The target was a PUA domain-containing protein from Thermoprotei.

Target sequence: MVQRPSPKTLARLRAIADYQFFPGAGEVLVPDNARVLVSRNTGRVRAVVGDMGILASIRASDYRYILRYPGARLLHASTEPPLLRVFVANEVADEIRRGGNLFARHVLYIDEDLRPWDEVLIVDEDDRLCGVGRLLLSPSEILYFTRGVAVLTRDSEWSGGGVEG

Starting nanobody, numbered sequentially rather than by an antibody scheme: EVQLVESGGGLVQPGGSLTLSCAASGFTFSSSSMAWYRQAPGKKRELVAAISTRGNTFYMDSVKGRFTISRDNAKNSVYLQMNSLRAEDTAVYYCARLASRRHPKASWGQGTLVTVSS

The two are predicted to dock like this:
């Protein structure tokens, strides 16, 4: 059931985002006009809904946000590099925009404060948002070993609305 | 309070070189990633080069091989060596302390003008 959050719910949702991302992220990810999707069975908030769709869902097991592309756009627009960002080589940026996973060998730079399991913004060399996903490797593992999948891409600029051919 | 003071800008001919310096104070320099941005008239400020706390570097494509960012933690300073300068490098260059989870807004200097002209 999609509804307006109570003031207490709004404050709690914002506090979670502030803790997970950075101080002030809550007002960005959960704007004043946000709505929430509430589970009828548990009464728990499952997602934050904005004008352009689901901004983020909330994982039931640990109450962490799982970003969708519209939510990632809000965080990207309100932050400065390199905060939350993983920078990909331009020659593979369109593969990310199509929903491909990001391999460590293609990472040029990364916010050093990121940790495995964090939600991260994948950007090209010009800081244009390409996608969003879950970081699998630490910054040092990515930059030093250059092996494996760095980010499991969950949502992307061209996914869901992208047109092949 | 965070202070970043750029120096070393000026007028230079195409193909020439300049070294920009940035003296930092008011924060723990060795724990901050630093960068140079530039802004040409009528354009958005763009990231030119960055250097992490561990010395990892990033360069925009158009300056790779021509520009070198470095830092000296003992002097609380960051540098940008600019070689093979081109007219399109003309801009105001800004030193920045990059955003982090602890300090989610970047801090900026007042800038130093670099003009590349015949």
């Amino acid at each position: 059931m999609v509804q307006r959050p109570s003031p207490k719910t709004l404050a709690r949702l914002r506090a979670i985002a502030d803790y997970q991302f950075f101080p002030g992220a809550g007002e960005v990810l959960v704007p004043d006009n946000a709505r929430v999707l509430v589970s009828r069975n548990t009464g728990r908030v499952r997602a934050v809904v904005g004008d352009m769709g689901i901004l983020a869902s909330i994982r039931a097991s640990d109450y962490r946000y799982i970003l969708r592309y519209p939510g990632a756009r809000l965080l990207h627009a309100s932050t400065e590099p390199p905060l939350l960002r993983v920078f990909v080589a331009n020659e593979v940026a369109d593969e990310i925009r199509r929903g491909g996973n990001l391999f460590a060998r293609h990472v040029l730079y990364i916010d050093e404060d990121l940790r495995p399991w964090d939600e991260v913004l994948i950007v090209d060399e010009d800081d244009r948002l390409c996608g969003v996903g879950r970081l699998l490797l630490s910054p040092s593992e990515i930059l030093y070993f250059t092996r494996g999948v760095a980010v499991l891409t969950r949502d992307s600029e061209w996914s869901g609305g992208g047109v092949e051919g | 309070e965070v202070q970043l003071v750029e120096s070393g800008g000026g007028l230079v001919q195409p193909g020439g070189s300049l070294t920009l310096s940035c003296a930092a104070s008011g924060f723990t320099f060795s724990s901050s990633s630093m960068a140079w941005y530039r802004q040409a008239p009528g354009k958005k400020r763009e990231l030119v080069a960055a250097i992490s706390t561990r010395g990892n570097t990033f360069y925009m494509d158009s300056v790779k091989g021509r520009f070198t960012i470095s830092r000296d933690n003992a002097k609380n300073s960051v540098y940008l060596q600019m070689n093979s300068l081109r007219a399109e490098d003309t801009a105001v260059y800004y030193c920045a302390r990059l955003a982090s989870r602890r300090h989610p807004k970047a801090s900026w200097g007042q800038g130093t003008l670099v003009t590349v002209s015949s």

All structures and binding outcomes here are predictions, with no experimental measurements behind them.

## Mutant 1: T57A, A99V

The predicted interaction between the target and the T57A/A99V mutant was essentially unaffected. In the binder's CDR3, Val99 kept alanine's contact with target Glu80 and also reached Leu83, while position 57 in CDR2 had no stable contact either way. Elsewhere, new framework contacts may have offset two lost hydrogen bonds to target Glu112. The starting design remained the baseline.

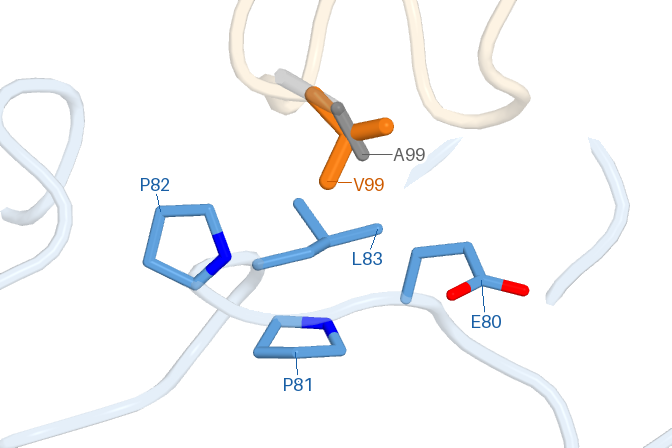
A99V beside target Glu80 and Leu83, with the old side chain gray, the new one orange and target residues blue. Only one of the repeated predictions is pictured each time, with dashes for its possible hydrogen bonds; some don't hold up in repeat predictions, and the text doesn't count them.

## Mutant 2: S100T, R102K

Together, S100T and R102K raised the predicted affinity. Both were conservative CDR3 changes: Thr100, like serine, only grazed target Leu83 and Asp113, and neither residue at 102 made a lasting contact. Binder Arg101 even lost a hydrogen bond to the backbone of target Gln20, so the contacts did not explain the gain. This mutant became the baseline.

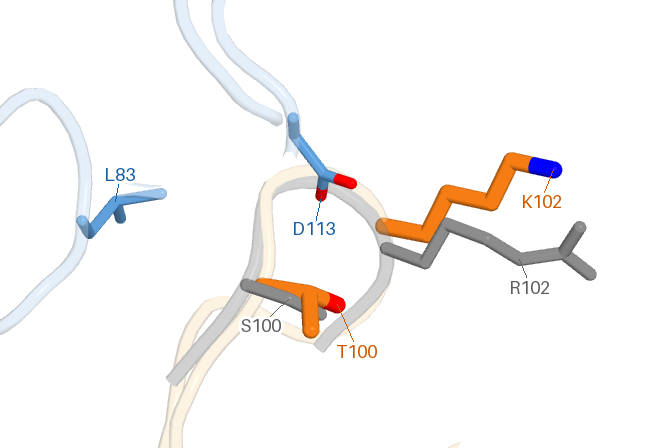
S100T and R102K with target Leu83 and Asp113.

## Mutant 3: T53S, T57P

With T53S and T57P, modelled binding got worse. In CDR2, Thr53 had hydrogen-bonded to target Glu112, whereas Ser53 hardly reached it, and binder Ser33 lost its bond to the same residue. Pro57 gave up threonine's faint contact with target Leu108 and Tyr109. The looser hold on Glu112 may have mattered, as may proline's restriction of the backbone. Neither mutation was kept.

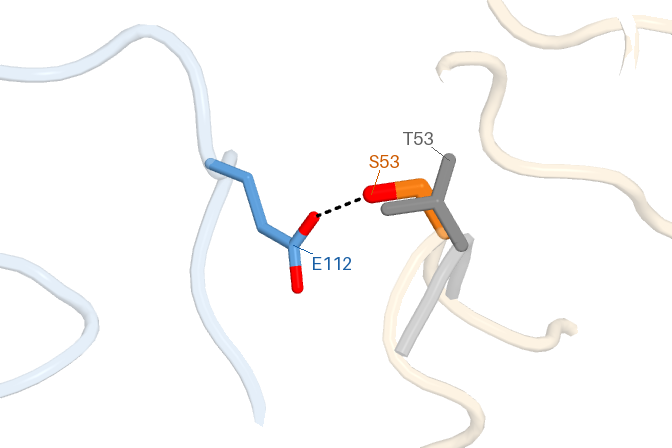
T53S with target Glu112.

## Mutant 4: A99L, R101D

The A99L/R101D form was predicted to grip the target far less tightly. In the baseline, binder Arg101 lay against target Asp113 and formed a salt bridge with Asp118, while Ala99 only brushed target Glu80 and Pro82. The mutant could not be placed reliably and was dropped. Putting a carboxylate near two aspartates plausibly caused repulsion, though leucine's bulk could have contributed.

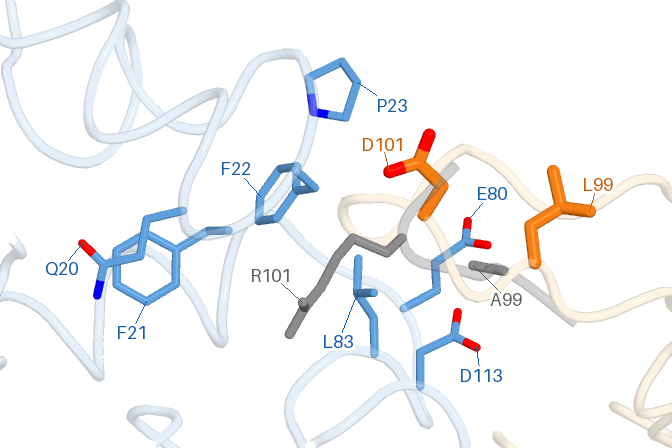
R101D and A99L laid onto the baseline pose, with target Gln20, Phe21, Glu80, Leu83 and Asp113.

## Mutant 5: N56L, T57I

The computed interaction was about the same with N56L and T57I. Binder Asn56 had only skimmed the target, whereas Leu56 rested on its Tyr109 and Leu143, suitable partners for a hydrophobic side chain. Ile57 stayed as peripheral as threonine, and binder Pro104 lost contact with target Phe22. The new packing brought no net benefit, and the baseline stood.

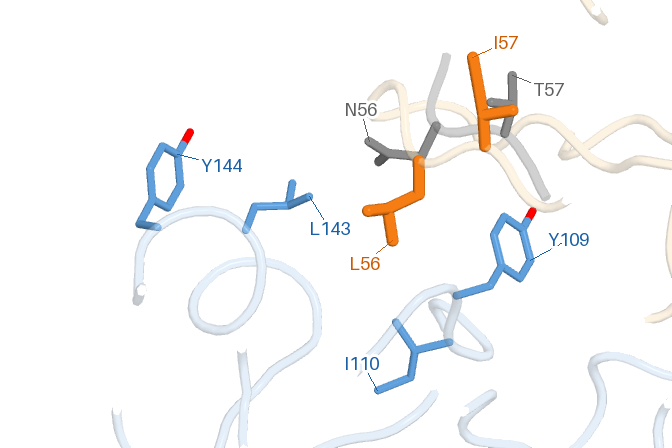
N56L and T57I with target Tyr109, Leu143 and Tyr144.

## Mutant 6: S52T, R54L

S52T and R54L lowered the expected affinity. Binder Ser52 had packed against target Tyr109, made a backbone hydrogen bond to it and hydrogen-bonded to Glu112. Thr52 touched both residues but made neither bond, suggesting that its extra methyl disturbed a close fit. Binder Leu54 also lacked arginine's contact with target Tyr144. The pair was set aside.

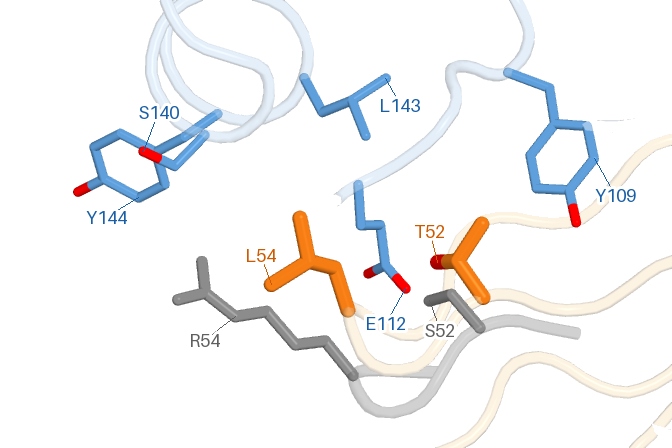
S52T and R54L with target Tyr109, Glu112 and Tyr144.

## Mutant 7: S52R, T100A

When it came to S52R and T100A, predicted binding got much worse. No reliable pose emerged. Binder Thr100 had made only glancing contacts, so the likelier cause was replacing the small Ser52, nestled against target Tyr109 and Glu112, with a long arginine. The baseline was unchanged.

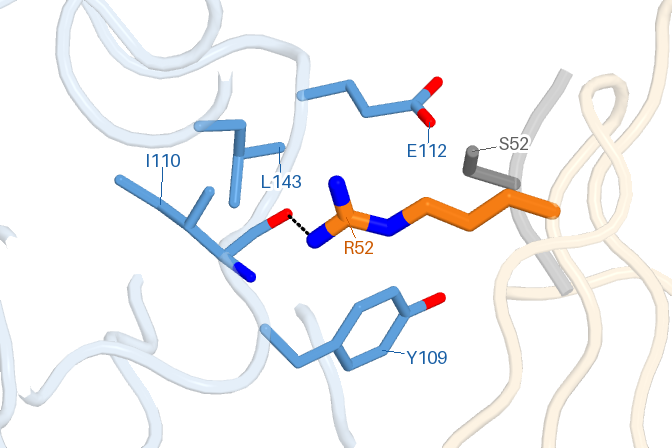
S52R with target Tyr109, Glu112 and Leu143.

## Mutant 8: R54L, L98A

The R54L/L98A form gripped the target far more tightly in the prediction. Binder Leu54 took over arginine's contact with target Tyr144, setting a nonpolar side chain against an aromatic one. In CDR3, Ala98 still reached target Pro82, and binder Thr53 gained packing against target Glu112. Less bulk at 98 may have let the binder settle better, but neither mutation was tested alone. Both entered the baseline.

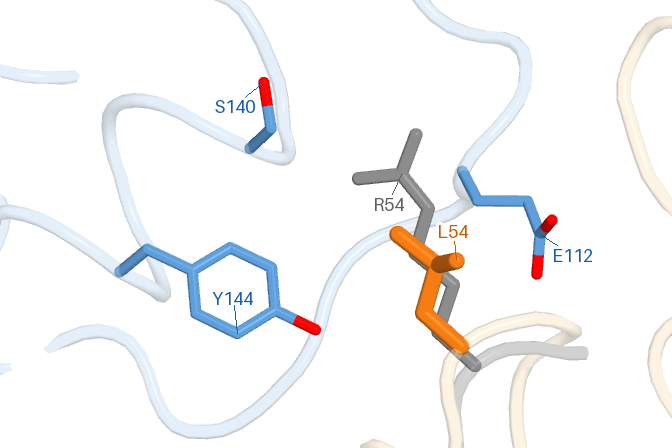
R54L with target Glu112, Ser140 and Tyr144.

## Mutant 9: S33W, F58V

The modelled interaction suffered badly with S33W and F58V. Ser33 in CDR1 had hydrogen-bonded to target Glu112, and Phe58 in CDR2 had lain against target Phe87, Tyr109 and Glu125. Tryptophan may have crowded the first site while valine underfilled the second, although there was no trustworthy pose to check. Both mutations were discarded.

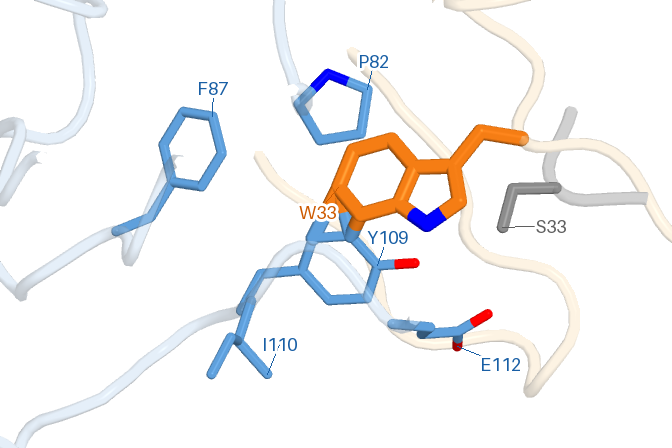
S33W with target Pro82, Phe87, Tyr109 and Glu112.

## Mutant 10: S33A, S52F, N56R

S33A, S52F and N56R sharply lowered the computed affinity. Each binder position lost a hydrogen bond to the target: 33 to Glu112, 52 to Tyr109 and 56 to Tyr144. Asn56, well engaged in this baseline, had also packed against target Leu143, whereas Arg56 merely grazed Val107 and Leu108. Losing this network of small polar residues probably explained the decline, and the baseline stayed.

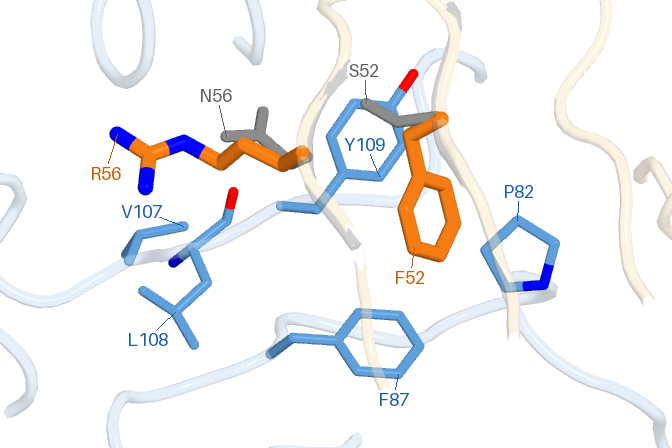
N56R and S52F, with the old binder laid onto the new pose, beside target Val107, Leu108 and Tyr109.

## Mutant 11: N56H, F58Y, A98E

With N56H, F58Y and A98E, predicted binding got far worse. Binder His56 kept contact with target Leu143 but lost the bond to Tyr144. Tyr58 held target Tyr109 while exchanging Phe87 and Glu125 for Leu108. Glu98 gained a hydrogen bond to target Tyr109, but binder Ser52 lost its hold on that residue, so the new bond may have displaced a better arrangement. None was retained.

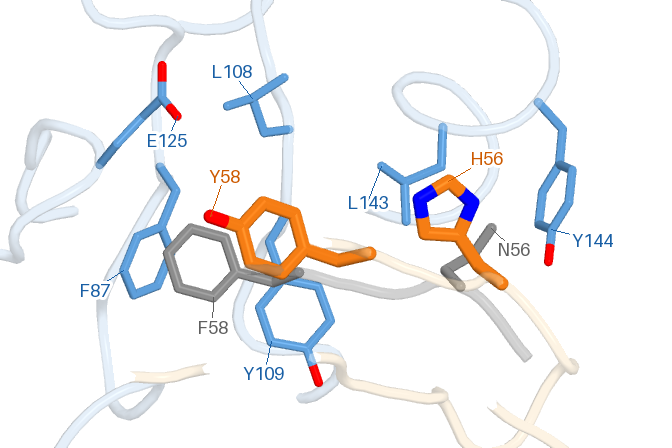
F58Y and N56H with target Phe87, Tyr109, Leu143 and Tyr144.

## Mutant 12: T53S, R101K, K102R

The T53S/R101K/K102R form was predicted to hold the target more tightly. Binder Lys101 gave up some of arginine's hydrogen bonds to the target backbone but reached Leu84 and formed a salt bridge with Asp118, which Arg101 no longer made in this baseline. The restored Arg102 formed another with target Asp113, and this time Ser53 preserved the hydrogen bonds to target Glu112. Better charge pairing was a plausible cause, though the mutations were not separated. All three were carried forward.

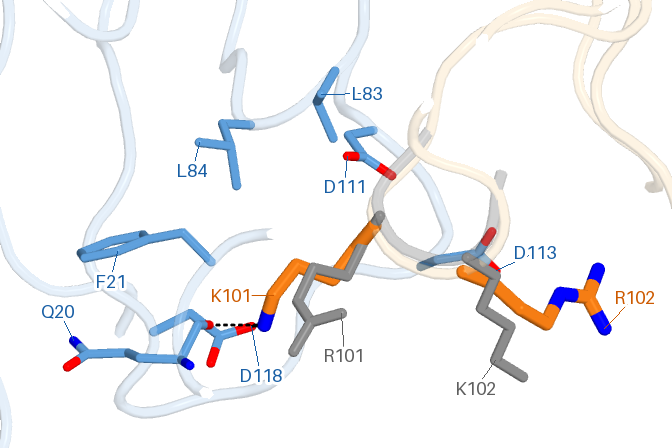
R101K and K102R with target Gln20, Leu84, Asp113 and Asp118.

## Mutant 13: S52R, T57N, A99E

The computed interaction suffered with S52R, T57N and A99E. Binder Arg52 formed a salt bridge with target Glu112 but lost the backbone bond to Tyr109, and neighbouring Ser53 lost its bonds to Glu112. Asn57 made no stable contact, while Glu99 kept alanine's contacts but placed a negative charge against target Glu80. The salt bridge apparently could not repay these costs, and the mutant was dropped.

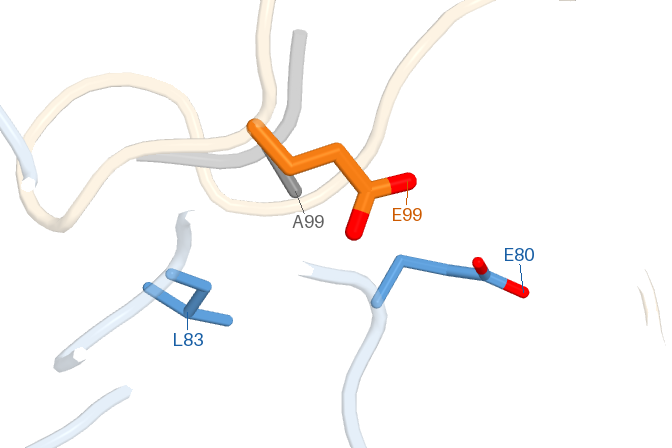
A99E with target Glu80 and Leu83.

## Mutant 14: S33P, R102Y

S33P and R102Y reduced the predicted affinity. Binder Pro33 pressed more closely on target Glu112 than serine had. Tyr102 still lay against target Asp113 but, being uncharged, could not keep the salt bridge. That loss may have contributed, along with lost packing of binder Ala98 and Ala99 against target Pro82 and Glu80. The baseline held.

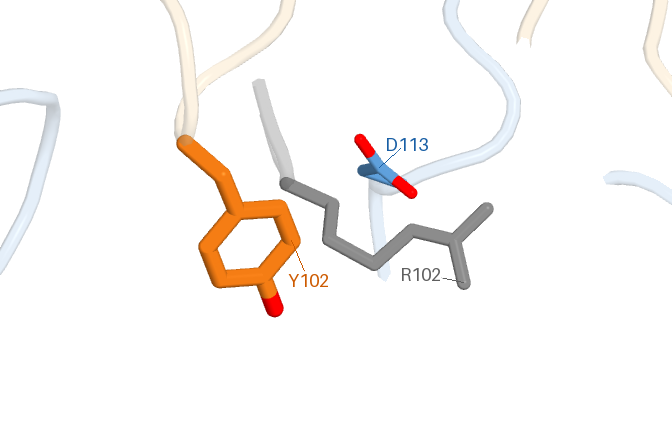
R102Y with target Asp113.

## Mutant 15: S32Y, K101R, P104A

For S32Y, K101R and P104A, modelled binding got much worse. Binder Arg101 retained the salt bridge with target Asp118 but none of lysine's other contacts. Ala104 still touched target Phe22 but no longer Leu83, and binder position 32 made no lasting contact either way. Since arginine had served at 101 in earlier baselines, losing proline's rigidity may have helped unseat CDR3. These mutations were not adopted.

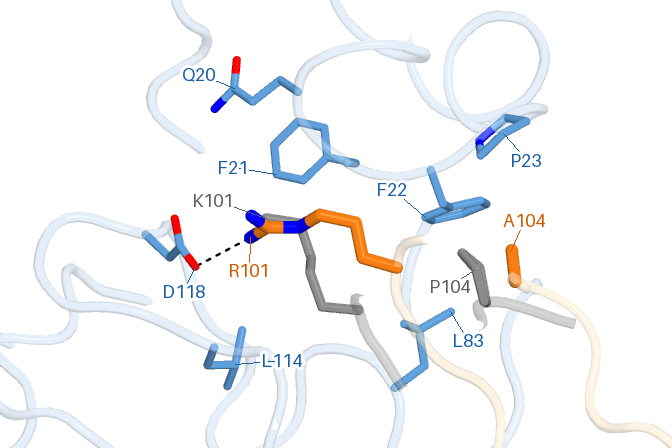
K101R and P104A with target Phe21, Phe22, Leu83 and Asp118.

## What the predictions favored

Mutant 12 was the best design, with far better predicted binding than the start. It carried T53S, R54L, L98A, S100T and R101K, with position 102 back to arginine.

Final sequence: EVQLVESGGGLVQPGGSLTLSCAASGFTFSSSSMAWYRQAPGKKRELVAAISSLGNTFYMDSVKGRFTISRDNAKNSVYLQMNSLRAEDTAVYYCARAATKRHPKASWGQGTLVTVSS

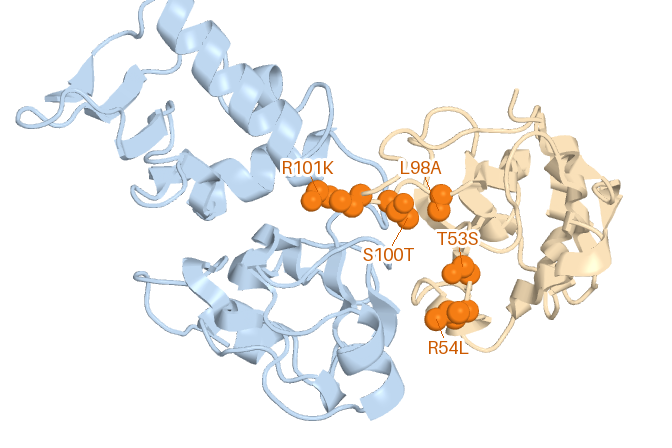
The final complex, with the target pale blue, the binder pale orange and side chains that differ from the start as orange spheres.

In CDR3, the predictions favored positive charges facing the target's aspartates: Lys101 with Asp118 and Arg102 with Asp113, which also hydrogen-bonded to binder Thr100. Around them, the compact Ala98, Ala99 and Pro104 fitted against target Pro82, Glu80, Leu83 and Phe22.

In CDR2, they favored small polar residues at 52, 53 and 56, hydrogen-bonding to target Tyr109, Glu112 and Tyr144 respectively. Hydrophobic packing came from Leu54 on target Tyr144 and Phe58 on target Phe87, Leu108 and Tyr109. The unmutated framework added contacts, including a salt bridge from Lys64 to target Glu125.

Because mutations always came in groups, the cautions remained inferences. The predictions disfavored designs that enlarged binder Ser52, replaced Ser33, Phe58 or Pro104, removed the positive charge at 102, or put an acidic side chain at 98, 99 or 101.